Tuning an antibody against an Asp23/Gls24 family protein

The target is an Asp23/Gls24 family envelope stress response protein from Bacillota, or possibly one domain of it.

Target sequence: MAKEFIQLPSRDSLGTINLNRSVFSTIATNVIDETENVQLFEGSKPFKGGVQTRIEDNQLWLTVPVRIQYNTNVTDICASLQNQIFESISYMTDYKPESIEIEVVGFLF

The binder is an antibody Fv, and it starts from these chains: VH: QITLKESGPTLVKPTQTLTLTCTFSGFSLNTLTIVLSWIRQPPGKALEWLALISYDDDKSNNPSLKSRLTVTKDTSKNQVVLTMTNMDPVDTATYYCARGRIWTLSDYWGQGTLVTVSS VL: DIQMTQSPSSLSTSVGDRVTITCRASQGEDDLRAWYQQKPGKAPKLLIYEATILQSGVASRFSGSGSGTDFTFTISSLQPEDVATYFCQQVGSDWVTFGQGTKLEIK

In silico complex, binder last:
């Protein structure tokens, strides 16, 4: 059981393809960086911020802590982020994450 | 309902190793943004953050104490254990475990346990 | 190495008064600052996180502000149940640090 990698289904006899958890967090980070009115919570030492990932039984869970621009529709932005992250990961990797949780930790003013 | 409780010895002798257990309920360390911390407070003095542990065994120790501290977890028992070596009378304090998120830091605290270090 | 100076160290004032407590840090990130209340014999209670955000269940008379090296905690109208010691907290470049505390009493 590889806690660091998602193994893709075999396509042929050439070997295996394993995607490190950082592939998924990088894709999600880029989606957030390109999204207006949203900022990724980066944290600081000793508290690890950014996109959090867990891999268990070849399944990926993501949690994305964000700040959202004050006086915008929080629910719509969060739903849109979930969908964009899911679609980006699906498109780039052919893997579909088990869960994408958006956690709104505060506002931008 | 989130609860945390510290357990372990209340009196240790200088040079001995302290082992404290935090038993918690109402949350799981499998939740990605949650961390569990050990924090102490000498009588009448400021709080001092000792160590933390996250879901994937990311651990951080106070740099001034890091060689003395070990944190381990047993997720199936909802327990986190602090081990602190070479105890000295200046380490006399109330020891707390606390739950936090990476943005709230320590939003739930145990009641604390006073550990006295004396001969 | 983050140095934290919390002032005043103690304060005695009247019910209804505005209370201000200040922490000064040599450096640090503004977003990871917090304020705690601690009553005798009790564990600290988180009041304010990320410098300005009220923790759930905390009365609206409590607030936090400030950026850069100085940040403040305010009680807009002191109540009898607010008698406690208050601590600031900041995440520094190396570790988390707490202020020395401010003991708040009512005249």
């Amino acid at each position: 059981m590889a806690k660091e990698f998602i193994q893709l289904p075999s396509r042929d006899s050439l070997g295996t393809i394993n995607l490190n958890r950082s592939v998924f967090s990088t894709i999600a980070t880029n989606v957030i960086d390109e999204t207006e009115n949203v900022q990724l919570f980066e944290g600081s030492k000793p508290f690890k911020g950014g996109v959090q990932t867990r891999i268990e039984d070849n399944q990926l869970w993501l949690t994305v802590p964000v700040r959202i621009q004050y006086n915008t529709n929080v629910t719509d932005i969060c739903a849109s982020l979930q969908n964009q992250i899911f679609e980006s990961i699906s498109y780039m990797t052919d893997y579909k994450p088990e869960s994408i949780e958006i956690e709104v930790v505060g506002f931008l003013f | 309902q989130i609860t945390l409780k510290e357990s372990g010895p209340t009196l240790v002798k200088p040079t001995q190793t302290l082992t404290l257990t935090c038993t918690f309920s109402g949350f799981s360390l499998n939740t990605l943004t949650i961390v569990l911390s050990w924090i102490r407070q000498p009588p009448g003095k400021a709080l001092e953050w000792l160590a933390l542990i996250s879901y994937d065994d990311d651990k951080s120790n106070n740099p001034s104490l890091k060689s003395r501290l070990t944190v381990t977890k047993d997720t199936s028992k909802n327990q986190v254990v602090l081990t602190m070596t070479n105890m000295d009378p200046v380490d006399t304090a109330t020891y707390y475990c606390a739950r936090g998120r990476i943005w709230t830091l320590s939003d739930y605290w145990g009641q604390g346990t006073l550990v006295t270090v004396s001969s | 190495d983050i140095q934290m100076t919390q002032s005043p160290s103690s304060l005695s004032t009247s019910v209804g008064d505005r209370v201000t407590i200040t922490c000064r840090a040599s450096q640090g990130e503004d977003d990871l600052r917090a304020w705690y209340q601690q009553k005798p014999g009790k564990a600290p209670k988180l009041l304010i996180y990320e410098a300005t955000i009220l923790q759930s269940g905390v009365a609206s008379r409590f607030s936090g502000s400030g950026s850069g090296t100085d940040f403040t905690f305010t009680i807009s109208s002191l109540q009898p149940e607010d008698v406690a010691t208050y601590f600031c907290q900041q995440v520094g470049s190396d570790w988390v640090t707490f202020g020395q505390g401010t003991k708040l009493e009512i005249k």

Antibody residues carry H: for the heavy chain or L: for the light chain, and target residues have no prefix. Numbering runs sequentially along each chain. Nothing here is measured: the structures and binding effects are all computational predictions.

The site combines a loop, running from F41 through P46 and F47 to G49, with strands bearing Q52, T53, R54, R67 and E103. A helix contributes R21. At the start, hydrophobic residues from both antibody chains gather around P46 and F47, while H:D56, H:R101 and L:E50 form salt bridges. Each mutant is built on the best design so far, called the working design, and compared with it.

How does L:W95L compare with the starting design? It is predicted to bind better, and becomes the working design. The tryptophan in CDR-L3 rests against P46, whereas leucine only grazes K45 and P46. H:W49 and H:S60 now meet P46, so the smaller side chain may let the loop settle against the heavy chain. Elsewhere, H:T33 gains a hydrogen bond to E103, and H:Y55 loses one to the T53 backbone.

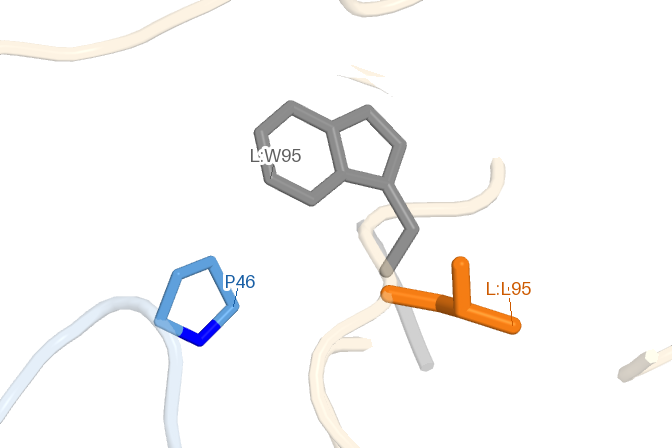
L:W95L beside P46, with the old side chain in gray, the new one in orange and the target residue in blue. Each close-up shows one of several predicted models, with close polar atoms joined by dashes; only those that persist from model to model count as bonds in the text.

True or false: L:Y49N would outperform the working design? False, it is expected to bind more weakly. This framework tyrosine brushes V105, while asparagine makes no lasting contact, and the bond from H:T33 to E103 disappears. The ring may help support its neighbors despite touching so little of the target.

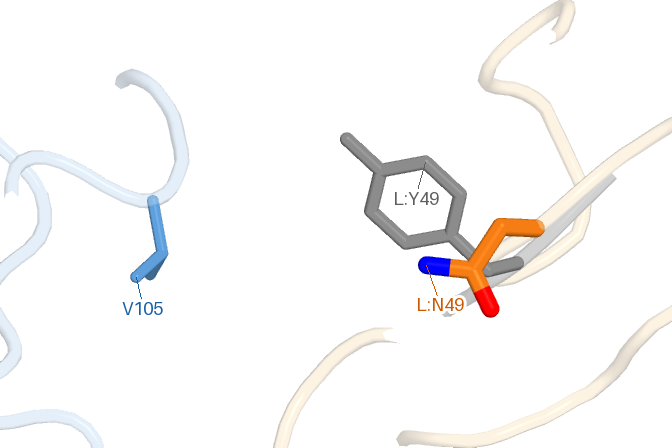
L:Y49N shown with the target's V105.

What do H:V35M and L:D30L together do to binding? They impair it in the model. In CDR-H1, methionine contacts F47 as valine does. In CDR-L1, leucine gives up the backbone hydrogen bond between L:D30 and S44. That loss or crowding near F47 could be responsible, but the pair cannot be separated.

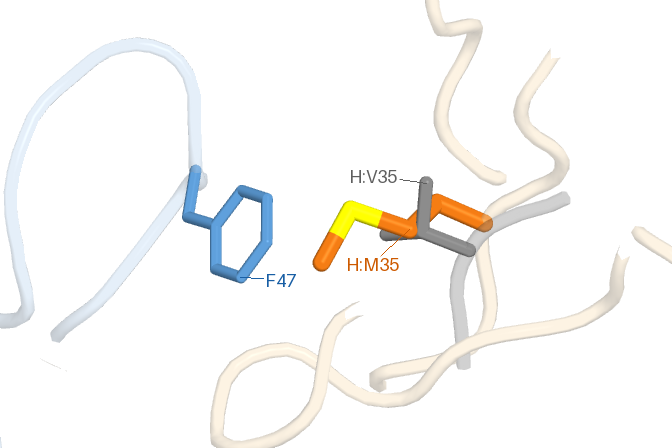
H:V35M shown with the target's F47.

Is the mutant with L:E50Y and L:V91Y predicted to bind more strongly? No, it appears far weaker. In the working design, L:E50 in CDR-L2 forms a salt bridge with R67, and L:V91 in CDR-L3 sits against S44 and F47. The mutant cannot be placed reliably on the target, so lost charge and excess bulk are only possible explanations.

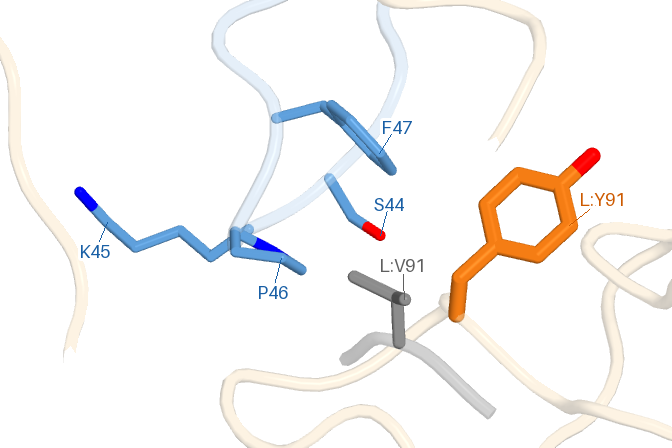
L:V91Y shown with target residues S44, K45, P46 and F47.

Plainly put, does L:S93G help or harm? It helps predicted binding and is carried forward. Serine at this CDR-L3 position hardly reaches K45, and glycine only skims S44 and K45, so local contacts explain little. Glycine may relax the loop's backbone. Farther away, H:N30 gains a backbone hydrogen bond to R54, while H:T33 and L:D30 lose their bonds to E103 and S44.

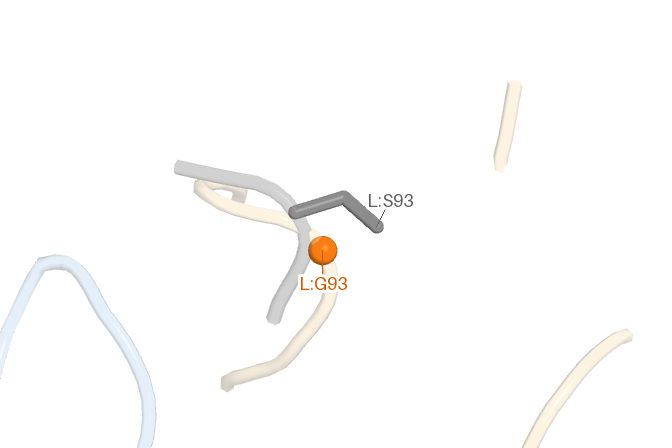
L:S93G, with no target residue near enough to draw.

What is the predicted effect of H:L105Y with L:G93E? Decline, and a large one. H:L105 in CDR-H3 lies against F47, and L:G93 sits at the edge of S44 and K45. No trustworthy bound arrangement emerges for the mutant. Tyrosine might crowd F47, or glutamate might cost the loop useful flexibility.

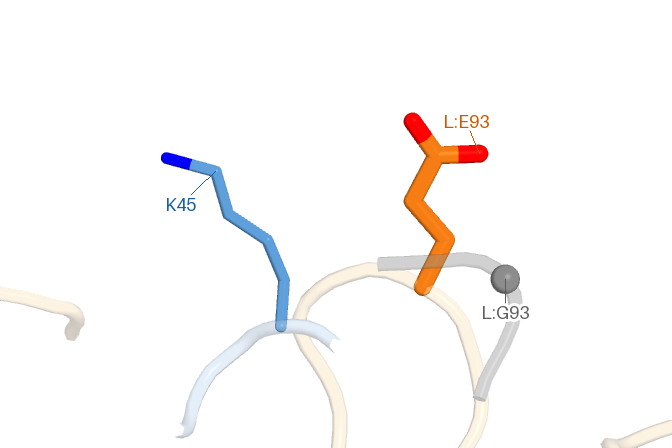
L:G93E shown with the target's K45.

How does the mutant with H:S54D and H:R101T measure up? It beats the working design in predicted affinity, and both changes are kept. In CDR-H2, a serine with no stable contact becomes an aspartate paired with K48, and H:D56 also picks up a salt bridge to that lysine. In CDR-H3, threonine surrenders the arginine's bridge to E103 and only grazes F47. More negative charge near K48 plausibly helps, though neither change can be credited alone.

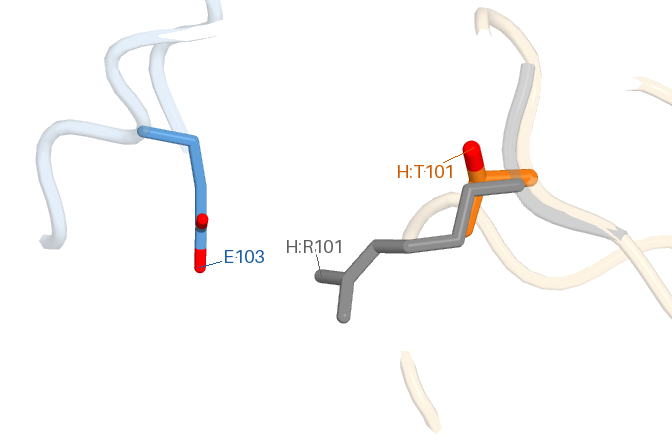
H:R101T shown with the target's E103.

True or false: H:T33I with L:Y49T would improve on the working design? False, the pair is predicted to underperform. Isoleucine in CDR-H1 keeps the threonine's contacts with Q52 and T63. The light chain loses its faint touch on V105, as well as a backbone hydrogen bond from L:V91 to S44. As with L:Y49N, removing the ring may be costly, though here it is not isolated.

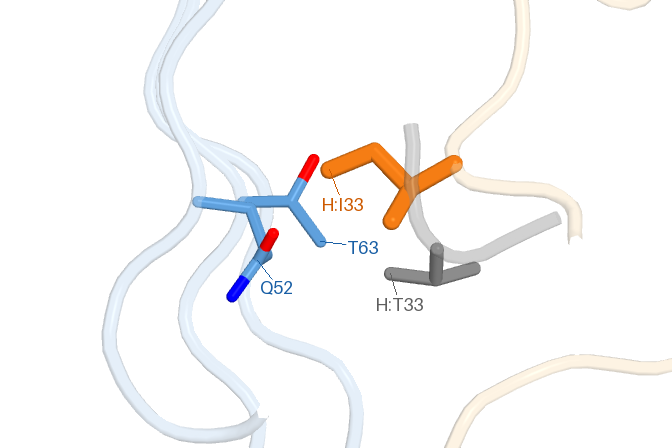
H:T33I shown with target residues Q52 and T63.

What does H:Y55S do to binding? It weakens it, by prediction. In the working design, this CDR-H2 tyrosine again forms a hydrogen bond with the T53 backbone. Serine also has a hydroxyl but holds no contact, presumably because it is too short. No other contacts shift, which points to the tyrosine's reach as the useful feature.

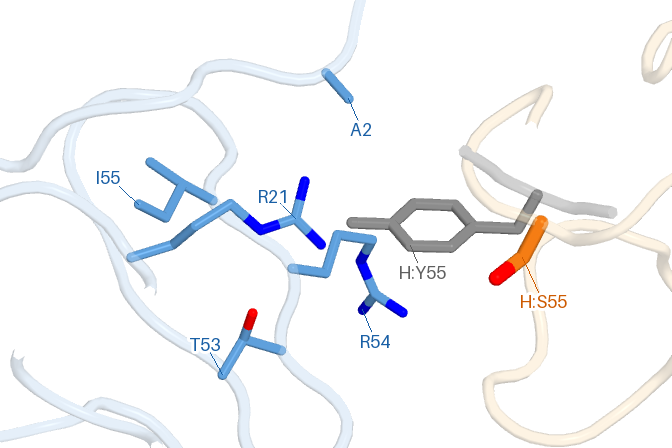
H:Y55S shown with target residues A2, R21, T53, R54 and I55.

Are H:D58F and L:E50Y together predicted to strengthen binding? No, it appears weaker. Phenylalanine in CDR-H2 still leans on K48 but cannot keep the aspartate's salt bridge. Tyrosine in CDR-L2 meets F41 and replaces the salt bridge to R67 with a hydrogen bond. Aromatic contact seems a poor trade for charge at one or both positions.

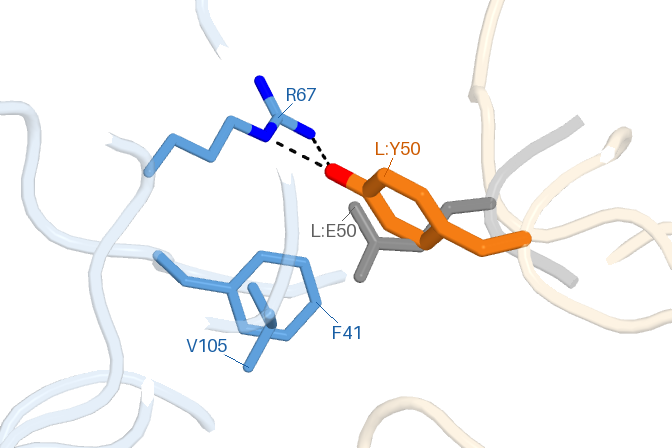
L:E50Y shown with target residues F41, R67 and V105.

Does L:E50D with L:G92L help or harm? It harms modelled binding. The shorter aspartate still pairs with R67 but no longer reaches V105. Leucine in CDR-L3, like the glycine it replaces, only skims S44 and K45. Across the interface, H:D54 and H:D56 lose their salt bridges to K48, suggesting that one or both changes disturb the wider fit.

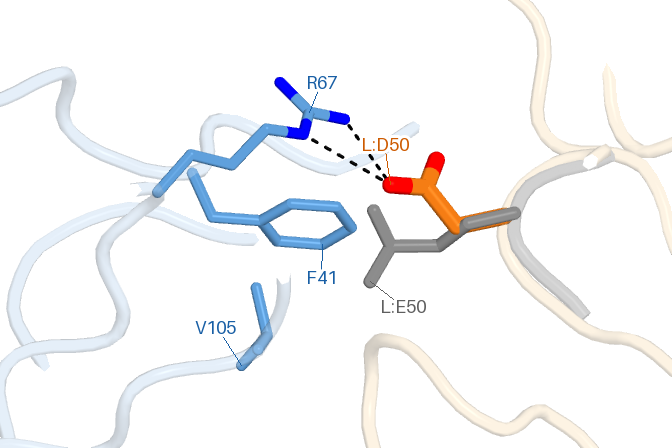
L:E50D shown with target residues F41, R67 and V105.

Which word describes the expected effect of H:T33N with H:Y55S? Decline, by a wide margin. Asparagine loosens the threonine's contact with Q52 and T63, serine drops the bond to T53, and H:D54 loses its bridge to K48. The fall is larger than with H:Y55S alone, so H:T33N probably adds a cost in this setting.

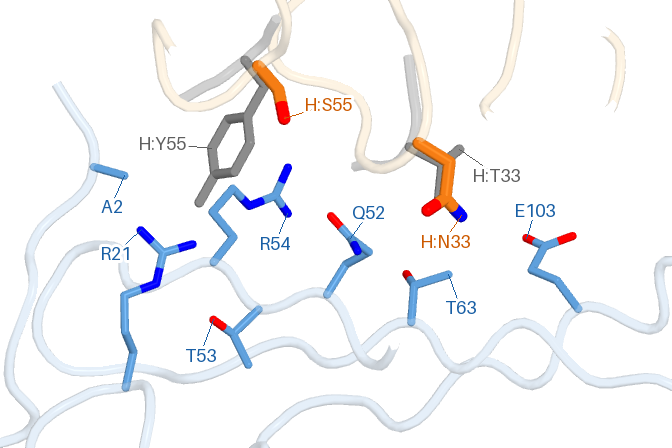
H:T33N and H:Y55S shown with target residues including Q52, T53, R54 and T63.

How do H:L32P and H:L52V together compare with the working design? They come out ahead in predicted binding, and both are kept. Proline in CDR-H1 retains Q52 and R54 while releasing T53 and T63. Valine in CDR-H2 retains F47 and releases P46. Meanwhile H:S60 meets P46, and H:I102 and L:V96 close on F47. A snugger fit around the target loop may outweigh the lost links from H:N30 to R54 and from H:D54 to K48, though each change's share is unknown.

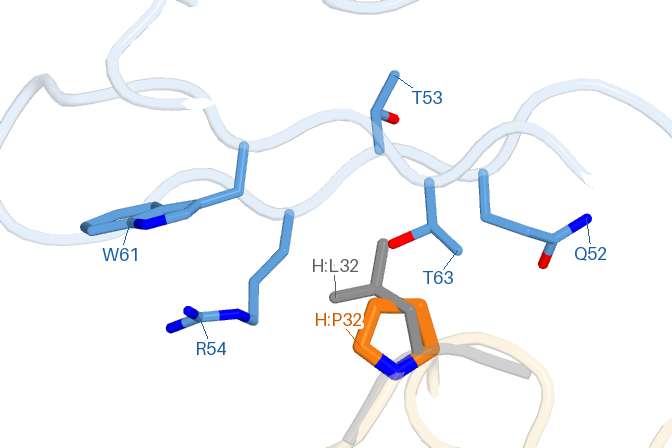
H:L32P shown with target residues Q52, T53, R54, W61 and T63.

True or false: H:Y55D with H:L105M would outperform the working design? False, predicted binding is far worse. Aspartate abandons the tyrosine's contacts with Q52 and T53 and pairs with K48, which gains H:D54 as a partner but loses H:D58. Methionine keeps the leucine's contact with F47, although H:I102 slips off that ring. Another acid near K48 apparently cannot make up for these losses.

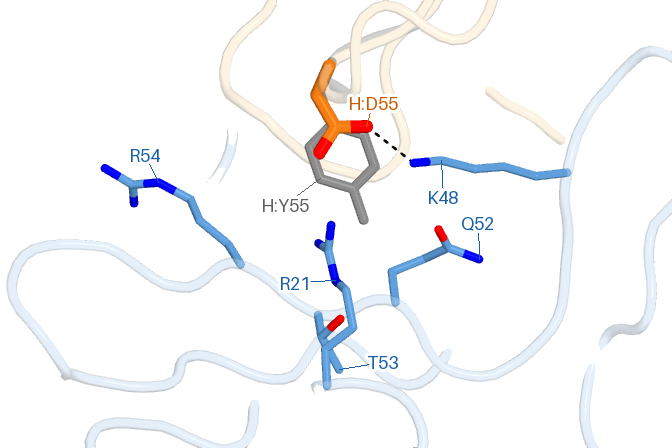
H:Y55D shown with target residues R21, K48, Q52, T53 and R54.

What do H:P32D and H:Y55S do to binding? They are predicted to impair it severely. The proline contacts Q52 and R54, and the tyrosine contacts Q52 and T53, so both changes affect the same strand. The mutant's placement is too uncertain to describe new contacts, but small polar side chains may fail to cover that surface.

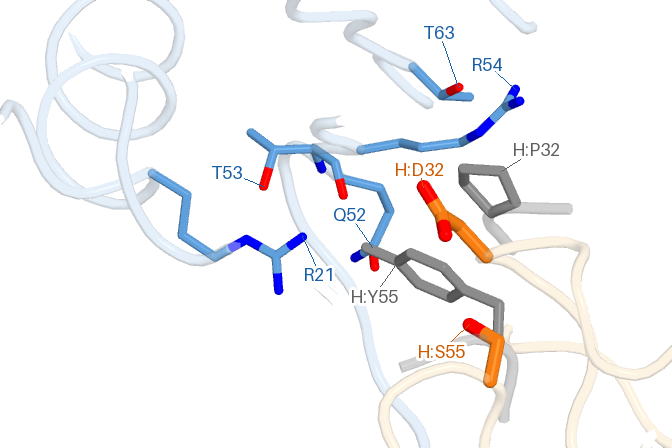
H:P32D and H:Y55S shown with target residues R21, Q52, T53, R54 and T63.

Is the mutant with H:D56Y and L:D94T predicted to bind more tightly? No, it appears much weaker. The new CDR-H2 tyrosine touches R21 and K48 without the aspartate's salt bridges. It also forms hydrogen bonds with Q52 and the T53 backbone, while H:Y55 moves off those residues toward A2 and R54. In CDR-L3, threonine loosens the aspartate's contact with K45. The new bonds seem not to repay the lost charges and the displaced neighbor.

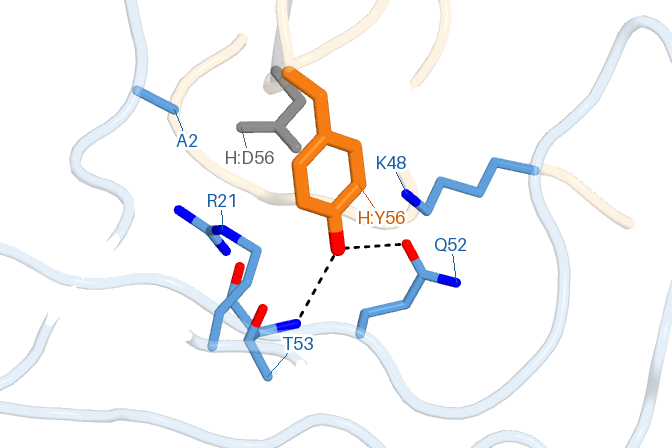
H:D56Y shown with target residues A2, R21, K48, Q52 and T53.

The best design of the series carries L:W95L, L:S93G, H:S54D, H:R101T, H:L32P and H:L52V. It is predicted to bind far better than the start, and its interface is modelled with confidence.

Final sequences: VH: QITLKESGPTLVKPTQTLTLTCTFSGFSLNTPTIVLSWIRQPPGKALEWLAVIDYDDDKSNNPSLKSRLTVTKDTSKNQVVLTMTNMDPVDTATYYCARGTIWTLSDYWGQGTLVTVSS VL: DIQMTQSPSSLSTSVGDRVTITCRASQGEDDLRAWYQQKPGKAPKLLIYEATILQSGVASRFSGSGSGTDFTFTISSLQPEDVATYFCQQVGGDLVTFGQGTKLEIK

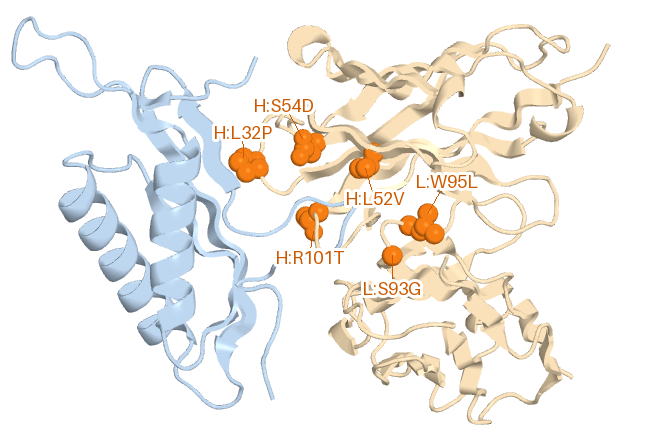
The final complex, with the target in pale blue, the binder in pale orange and side chains that differ from the start as orange spheres.

The predictions favor a hydrophobic cradle for the target loop. F47 is held by the modest aliphatic side chains of H:V35, H:V52, H:I102, H:L105, L:V91 and L:V96, while H:W49 and H:S60 meet P46. H:W103 covers F41, P65, E103 and V105, and L:L32 covers F41, G43 and S44, although no mutant tests either residue. In CDR-L3, the smaller L:G93 and L:L95 are preferred.

Around that core, the predictions favor acids facing the target's basic residues: H:D56 at R21 and K48, H:D58 at K48, and L:E50 at R67. Along the strand from Q52 to R54, they favor the compact H:P32 and the long reach of H:Y55 to the T53 backbone. A salt bridge to E103 appears dispensable. The clearest things to avoid are shortening H:Y55 and removing the ring of L:Y49. On the less direct evidence of paired changes, it also seems best to avoid adding bulk around F47 or trading those acids for aromatic rings.